# An ATPase Surface and Its Minibinder: A Case Study in Recognition

The target is an ATPase from *Galactobacter valiniphilus*; the sequence shown may be one domain of it.

Target sequence: MVHRVIVSVPPEAADRVLTARIGEWWPLEGHGVFGVGASVGFRAGAIVETSPSGEESVWGTVMDHVPGRWLEATWHPGGAPAGATRLSVRLASVPVATADGMVEGTEVRLEHSGWERRDDAPEARADYERGWPGVLERFALFAARSA

Starting binder, 80 residues: QEELAAIELNGRLVEVEVSPDGAPGAALRMDVDVSDVRSPEDRRFIRKALRDFARYLDADAVSEPEDDDERITIQIRRRR

Co-folded model of the target and the binder:
Amino acid sequence: MVHRVIVSVPPEAADRVLTARIGEWWPLEGHGVFGVGASVGFRAGAIVETSPSGEESVWGTVMDHVPGRWLEATWHPGGAPAGATRLSVRLASVPVATADGMVEGTEVRLEHSGWERRDDAPEARADYERGWPGVLERFALFAARSA
Amino acid sequence: QEELAAIELNGRLVEVEVSPDGAPGAALRMDVDVSDVRSPEDRRFIRKALRDFARYLDADAVSEPEDDDERITIQIRRRR
Repeated sequence: MVHRVIVSVPPEAADRVLTARIGEWWPLEGHGVFGVGASVGFRAGAIVETSPSGEESVWGTVMDHVPGRWLEATWHPGGAPAGATRLSVRLASVPVATADGMVEGTEVRLEHSGWERRDDAPEARADYERGWPGVLERFALFAARSA
Repeated sequence: QEELAAIELNGRLVEVEVSPDGAPGAALRMDVDVSDVRSPEDRRFIRKALRDFARYLDADAVSEPEDDDERITIQIRRRR
């Protein structure tokens, strides 16, 4: 599946929001393993959610990252690596017209693939089709306020 | 799907649909869905933003059809 959002900051800034600052915007209450009170971040080549008591859940492992250009990672929140799907994120510069003139924004394209590896693929895929738009909207709103 | 663009309106982004006309030369049509944009001031801003895109692309405006309830449009031609 493919989802897309545009943000009003340049690609390297969008990448930092997406990765280094993921814990500031990711909606853990509805989209986390531990949920409310936890934190999430990129650490040692992985995306890790940490509970308030210090328990860790690895959401995925970074396979490749070129800041401002692309990020590829395995994706298995709440599951084992053996059943992981794949996220492929591409960033590209786009023009944005604002009240103060033209600025550089970023198109962020998220491809979520590798569903054949999951036993529950139809249900999980349907859940993510419904879930990704809201997550990406949170990302875009945060990027606009915090760049 | 050749070019992507957006307009920042009231703290959010509104997408600009960019489509080639298929006409000779580099003619482009830029459209914004304004079905949910009710404010006359916001609609005027969108029209201004489309003109700003034409200048950004070093393009001549060919036609600016009258706005309707659903769309604001500019047709442009790049120089060369």

Every structure and outcome described here was computed by a structure prediction model, and none has been confirmed by experiment.

## The paired strands, 1 and 2

The first mutant carried p.Glu15Pro, on strand 2 of the binder. Glu15 had formed a salt bridge with the target's Arg4 and packed against its Ile6. The sequence containing p.Glu15Pro was predicted to bind the target with essentially unchanged tightness, so the starting design remained the running best. Pro15 made no lasting contact with the target. Proline can offer neither charge nor a hydrogen bond from its side chain, so the contacts alone do not explain why the loss cost so little.

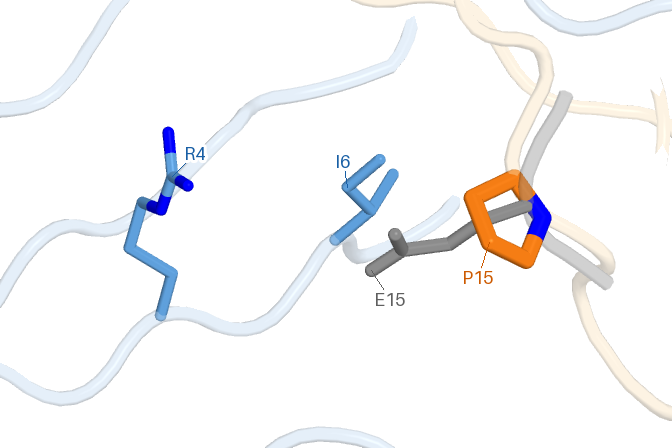
Close-up of p.Glu15Pro with the target's Arg4 and Ile6; the old side chain is gray, the new one orange and the target's residues blue. In every panel, a dashed line is a polar contact in that particular model; some don't hold up in repeat predictions, and the text doesn't count them.

The next edit, p.Ala5Glu, fell on strand 1, where the small Ala5 only grazed the target's Ile6 and Pro95. Applied to the running best, p.Ala5Glu was predicted to disfavor binding strongly, and it was not kept. The model could not settle on a reliable placement for the mutant, so no new contacts can be read. A likely reason is that a larger, charged side chain suits these nonpolar neighbors poorly.

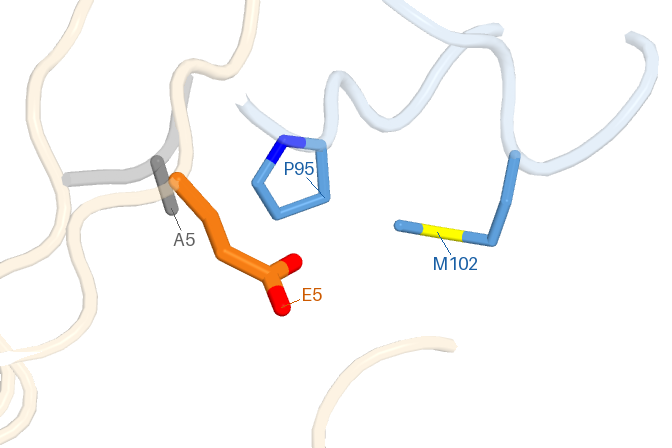
Close-up of p.Ala5Glu, laid onto the earlier design's pose, with the target's Pro95 and Met102.

A triple mutant followed: p.Ala6Gln/p.Glu15Asp/p.Asp52Trp. Ala6, on strand 1, packed on the target's Ile6 and Val96, while its backbone hydrogen-bonded with the backbones of Pro95 and Ala97. Glu15 held its salt bridge to Arg4 and its packing on Ile6, and Asp52, on helix 1, made marginal contact with Met102. Judged against the running best, the triple mutant's predicted hold on the target was far looser, and the edits were dropped. Its position on the target was left uncertain. Gln6 placed a bulkier, polar group at a tight nonpolar site, which may have hurt, but the three edits cannot be separated.

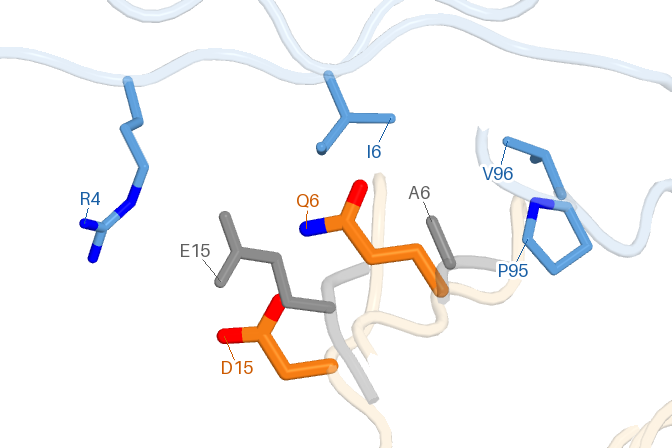
Close-up of p.Ala6Gln and p.Glu15Asp with the target's Arg4, Ile6, Pro95 and Val96.

Position 6 changed again in p.Ala6Leu/p.Ala49Leu. Ala6 had the contacts just described; Ala49, on helix 1, lay at the fringe of the target's Ala97. The pair was predicted to leave the binder a much weaker binder, and the running best stood. Once more the modelled pose was too unsure to interpret. Both edits added nonpolar bulk, so crowding is a plausible cause, though either residue could be responsible.

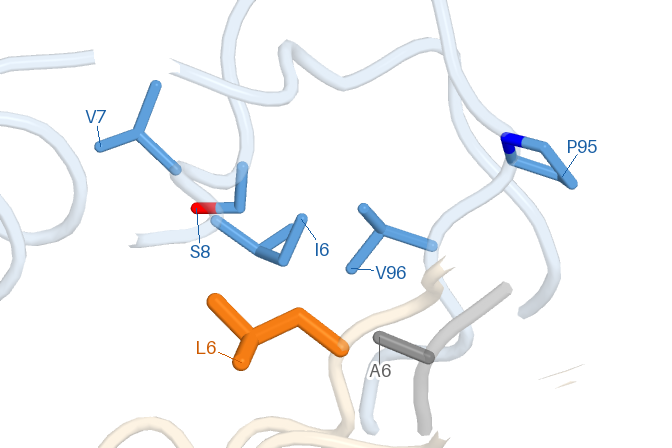
Close-up of p.Ala6Leu with the target's Ile6, Val7, Ser8, Pro95 and Val96.

## Strand 2, the helix and the far side

In p.Leu13Gln/p.Phe45Met, one edit lay on strand 2 and the other on helix 1. Leu13 had packed on the target's Ile6, Val7 and Ser8, and Phe45 on Thr98 and Ala99. With the two edits, predicted binding held about steady, and neither was carried forward. Gln13 still packed on Ile6, whereas Met45 had no lasting contact. The contacts had thinned without a predicted penalty, and they do not show why.

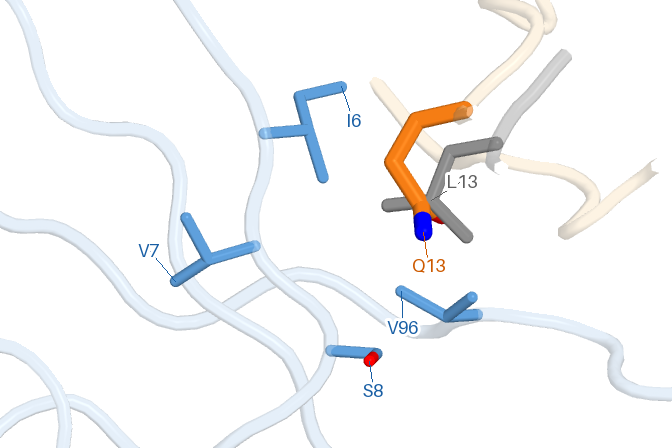
Close-up of p.Leu13Gln with the target's Ile6, Val7, Ser8 and Val96.

The mutant p.Asp68Ser/p.Asp69Glu/p.Ile74Gln altered a loop and strand 5, at residues that had no steady contact with the target. With these edits in place, predicted binding fell sharply, and the running best was retained. The model gave no trustworthy arrangement of the complex. Interface contacts cannot account for the drop; replacing nonpolar Ile74 with a polar residue may have unsettled the binder's own fold, but that edit was never tried alone.

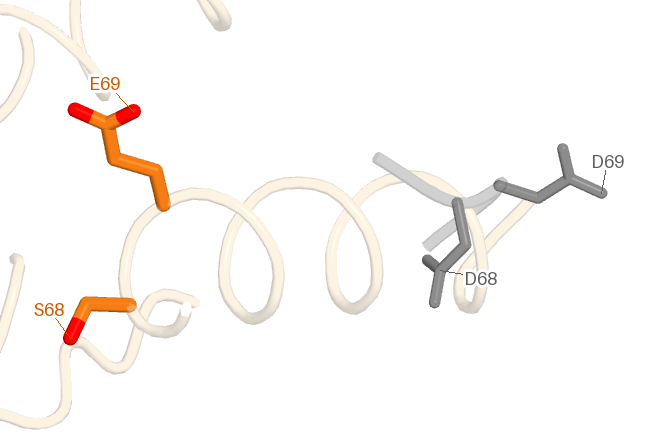
Close-up of p.Asp68Ser and p.Asp69Glu, laid onto the earlier design's pose, where no target residue is close enough to be drawn.

Attention returned to strand 2 with p.Leu13Val, a single edit to the residue packing on Ile6, Val7 and Ser8. The sequence containing p.Leu13Val was predicted to bind the target more tightly, and it became the running best. Val13 kept only the packing on Ile6, while the binder's Glu8 gained a hydrogen bond to the target's Ser8. That new bond may have helped, but the contacts explain the gain only in part.

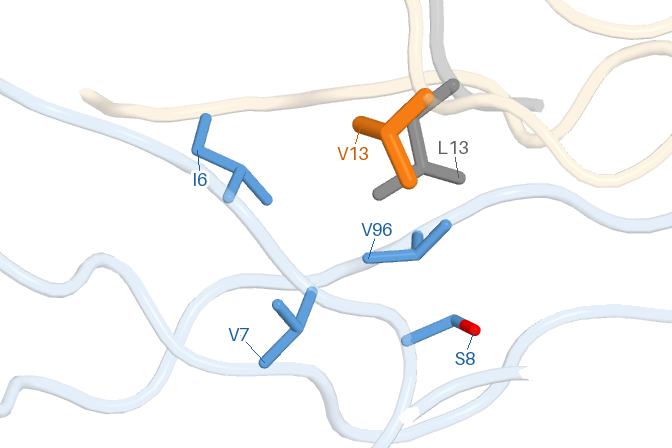
Close-up of p.Leu13Val with the target's Ile6, Val7, Ser8 and Val96.

On strand 1, p.Leu4His replaced a residue that packed on the target's Val94 and Glu107. Applied to the running best, p.Leu4His was predicted to be roughly binding-neutral, and Leu4 was kept. His4 packed on the same two residues. Its ring is probably large enough to preserve the packing despite being more polar.

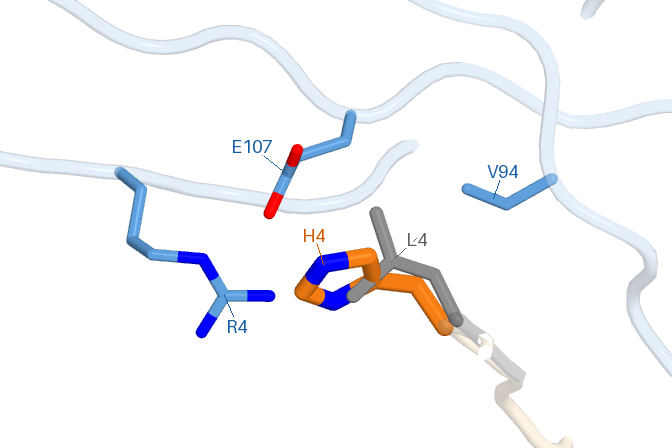
Close-up of p.Leu4His with the target's Arg4, Val94 and Glu107.

## Where strand 2 and helix 1 meet the target

The next mutant, p.Val13Met/p.Asp52Met, changed both elements. Val13 packed on the target's Ile6, and Asp52 made only slight contact with Met102. Judged against the running best, the double mutant's predicted hold on the target was firmer, and both edits were carried forward. Met13 reached Ile6, Ser8 and Val96; Met52 packed on Ala97, Gly101 and Met102; and Leu4 now touched Ile6. Long, flexible nonpolar side chains appear to suit this surface, although the shares of the two edits are unknown.

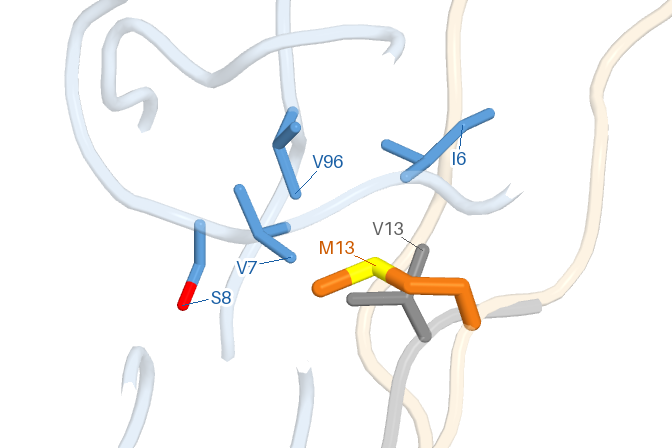
Close-up of p.Val13Met with the target's Ile6, Val7, Ser8 and Val96.

In p.Glu15Trp/p.Ala49Pro, the edits replaced the residue bridging to Arg4 and packing on Ile6, and the helix residue at the edge of Ala97. Together they were predicted to leave the binder a much weaker binder, so neither was adopted. Trp15 packed on Arg4 and Ile6, and Pro49 on Ala97, but Phe45 lost Thr98 and Ala99, and Met52 lost Ala97. Proline often disrupts helices, which could explain those helix losses, yet the tryptophan cannot be cleared of blame.

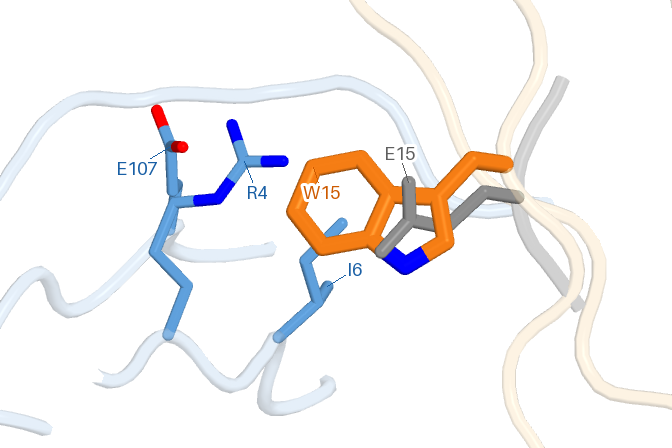
Close-up of p.Glu15Trp with the target's Arg4, Ile6 and Glu107.

The single edit p.Ala49Met then tested the same helix position, where Ala49 barely reached Ala97. With p.Ala49Met, predicted binding held nearly steady, and the running best was unchanged. Met49 packed on Ala97 and Thr98, Leu4 gained Arg4, and Ala6 gained Val96. Meanwhile Phe45 lost Thr98 and Met52 lost Ala97. The longer side chain probably won contacts at the expense of its neighbors.

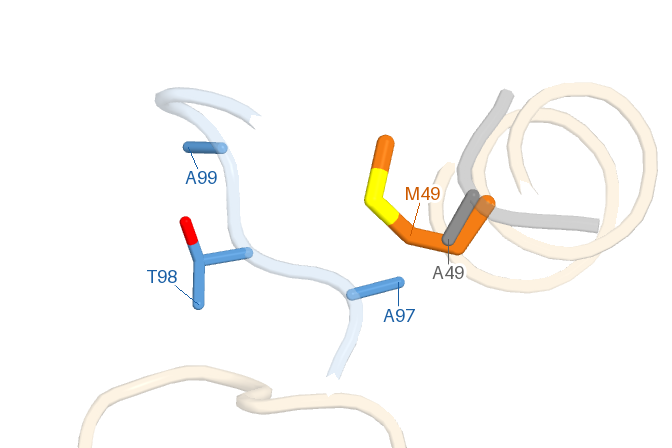
Close-up of p.Ala49Met with the target's Ala97, Thr98 and Ala99.

## Strand 1, its turn and the helix

The mutant p.Ile7Arg/p.Glu8Ala/p.Phe53Ile touched three positions. Ile7 skimmed Val96 and Ala97. Glu8 hydrogen-bonded to Ser8, packed on Thr98 and paired through its backbone with that of Ala97. Phe53, on the helix, packed on Pro95, Val96, Ala97 and Met102. With all three edits in place, predicted binding fell steeply, and they were discarded. No dependable pose emerged. Losing the broad aromatic ring of Phe53 is one plausible cause among three.

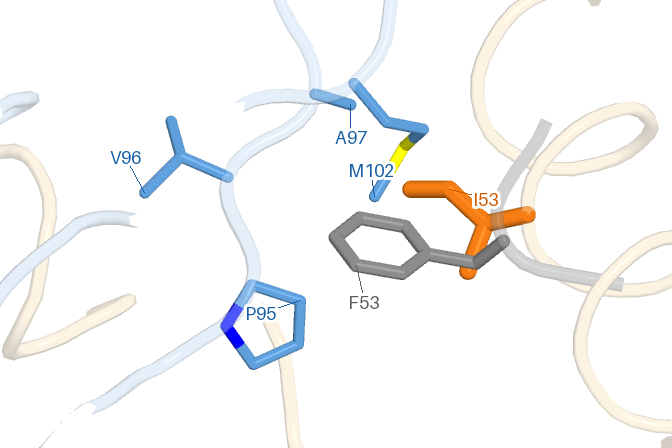
Close-up of p.Phe53Ile, laid onto the earlier design's pose, with the target's Pro95, Val96, Ala97 and Met102.

Next came p.Gly11Ala/p.Glu15Asp. Gly11, in the loop between strands 1 and 2, had no steady contact with the target; Glu15 had its salt bridge to Arg4 and its packing on Ile6. The sequence containing both edits was predicted to bind the target far more loosely, and the running best remained. The model again failed to place the complex securely. Asp15 keeps the charge on a shorter side chain, which may reach Arg4 less well, but Gly11 could equally be at fault.

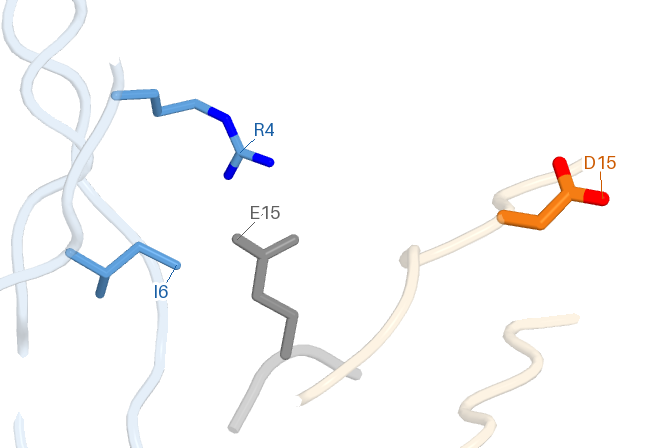
Close-up of p.Glu15Asp, laid onto the earlier design's pose, with the target's Arg4 and Ile6.

The loop edit recurred in p.Glu8Asp/p.Gly11Ala, this time beside a change to Glu8, which bonded to Ser8, packed on Thr98 and paired with the backbone of Ala97. Applied to the running best, the pair was predicted to disfavor binding strongly, and it was rejected. The resulting contacts could not be resolved. Glycine allows backbone shapes that alanine resists, so the loop may matter, but neither mutant isolated it.

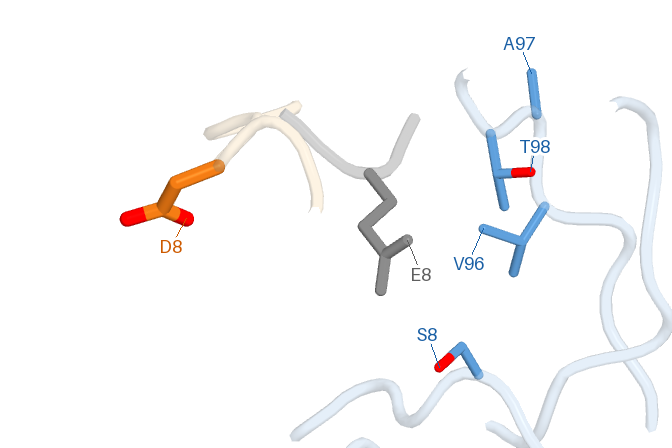
Close-up of p.Glu8Asp, laid onto the earlier design's pose, with the target's Ser8, Val96, Ala97 and Thr98.

In p.Glu8Leu/p.Glu17Arg/p.Ala49Met, Glu8 had the contacts just given, Glu17 on strand 2 had none that lasted, and Ala49 barely met Ala97. Judged against the running best, the triple mutant's predicted hold on the target was firmer, and all three edits were carried forward. Leu8 gave up the bond to Ser8 but kept its backbone pairing with Ala97 and its packing on Thr98. Arg17 remained clear of the target, and Met49 packed on Ala97 and Thr98. Ala6 gained Val96, while Phe45 lost Thr98. Nonpolar Leu8 may fit this face well, but the gain belongs to the combination; p.Ala49Met alone had been about neutral.

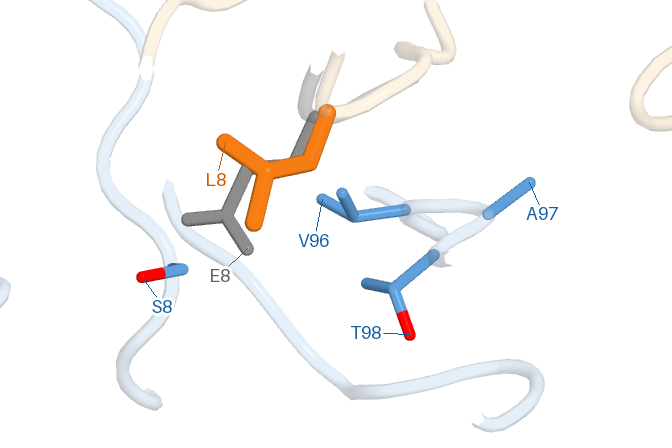
Close-up of p.Glu8Leu with the target's Ser8, Val96, Ala97 and Thr98.

The edit p.Phe45Leu replaced the helix residue that now packed on Ala99. It was predicted to leave the binder a weaker binder, and Phe45 was retained. Leu45 had no steady contact, Met52 lost Met102, and Phe53 lost Val96 and Ala97. The smaller, non-aromatic side chain probably could not span the same gap, and the neighboring helix contacts weakened with it.

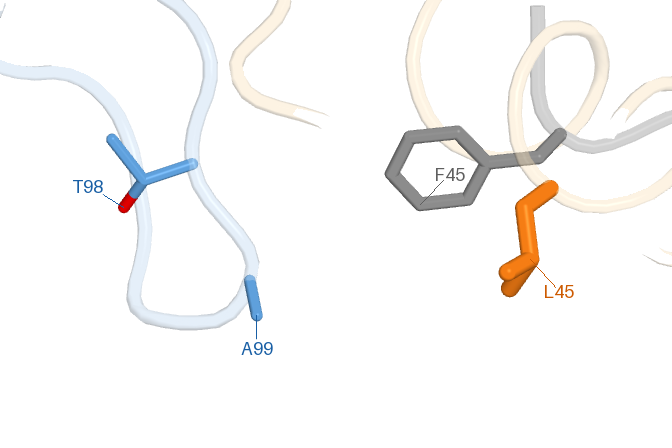
Close-up of p.Phe45Leu with the target's Thr98 and Ala99.

At the center of strand 1, p.Ala6Glu replaced the residue that packed on Ile6 and Val96 and paired with the backbones of Pro95 and Ala97. With p.Ala6Glu, predicted binding weakened greatly, and Ala6 stayed. The mutant's placement was unresolved. The likely reason is that a bulky charged group was forced into a small nonpolar site.

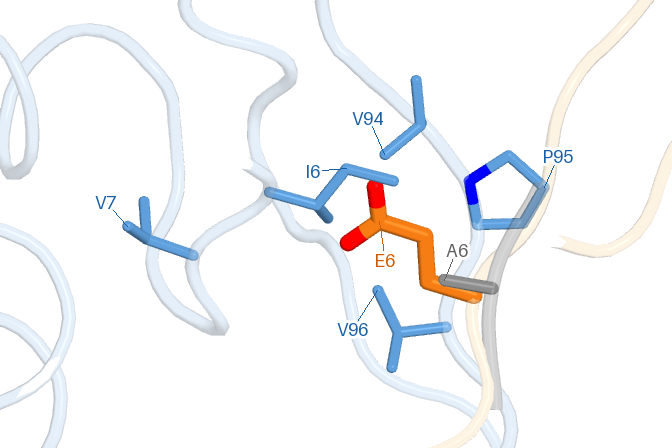
Close-up of p.Ala6Glu, laid onto the earlier design's pose, with the target's Ile6, Val7, Val94, Pro95 and Val96.

The mutant p.Glu15Tyr again removed the partner of Arg4, which also packed on Ile6. With p.Glu15Tyr in place, predicted binding fell, and Glu15 was kept. Tyr15 packed on Val5 and Ile6, and its side chain hydrogen-bonded to the backbone of Ile6. Leu4 gained Arg4 but lost Glu107. The new contacts may not have repaid the lost charge pair, although proline had removed that pair from the starting design at little predicted cost.

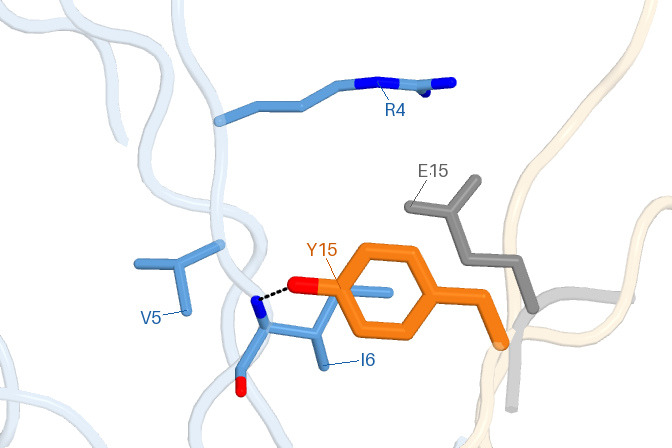
Close-up of p.Glu15Tyr with the target's Arg4, Val5 and Ile6.

The overall best was therefore the mutant that brought in Leu8, Arg17 and Met49 on top of Met13 and Met52. It was predicted to be a far stronger binder than the starting design.

Final binder sequence: QEELAAILLNGRMVEVRVSPDGAPGAALRMDVDVSDVRSPEDRRFIRKMLRMFARYLDADAVSEPEDDDERITIQIRRRR

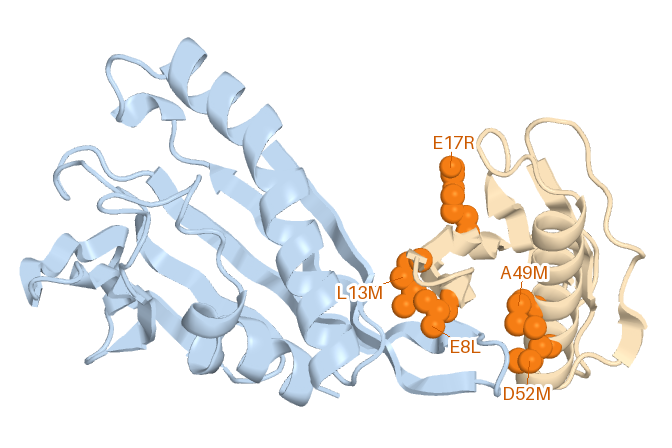
The whole final complex, with the target pale blue, the binder pale orange and the side chains that differ from the start shown as orange spheres.

## What this target wants from a binder

The predictions favor a strand laid along the target's Pro95 to Ala97, with a largely nonpolar helix beside it. Ala6 is the tightest point: glutamate there was strongly disfavored alone, and glutamine and leucine appeared only in mutants that fared badly. Position 5 should also stay small and uncharged, since glutamate was costly there.

Around this core, the predictions favor nonpolar reach. Valine improved on leucine at position 13, and methionine there was part of a further gain shared with Met52. Leu8 and Met49 also belong to a favorable combination, so their separate value is unproven. Position 4 accepts leucine or histidine. On the helix, Phe45 is preferred to leucine, though methionine passed without penalty in an earlier pair. Phe53 and Tyr56 cover Pro95 and Met102; Phe53 was changed only within a failed triple, and Tyr56 was never changed.

Glutamate remains the favored choice at position 15, facing Arg4. Tyrosine was worse, proline was neutral in the starting design, and aspartate and tryptophan were seen only in failing combinations. Proline at position 49 and alanine at position 11 are best treated with caution for the same reason. Finally, residues far from the target deserve care: the edits at positions 68, 69 and 74 were jointly costly without touching it.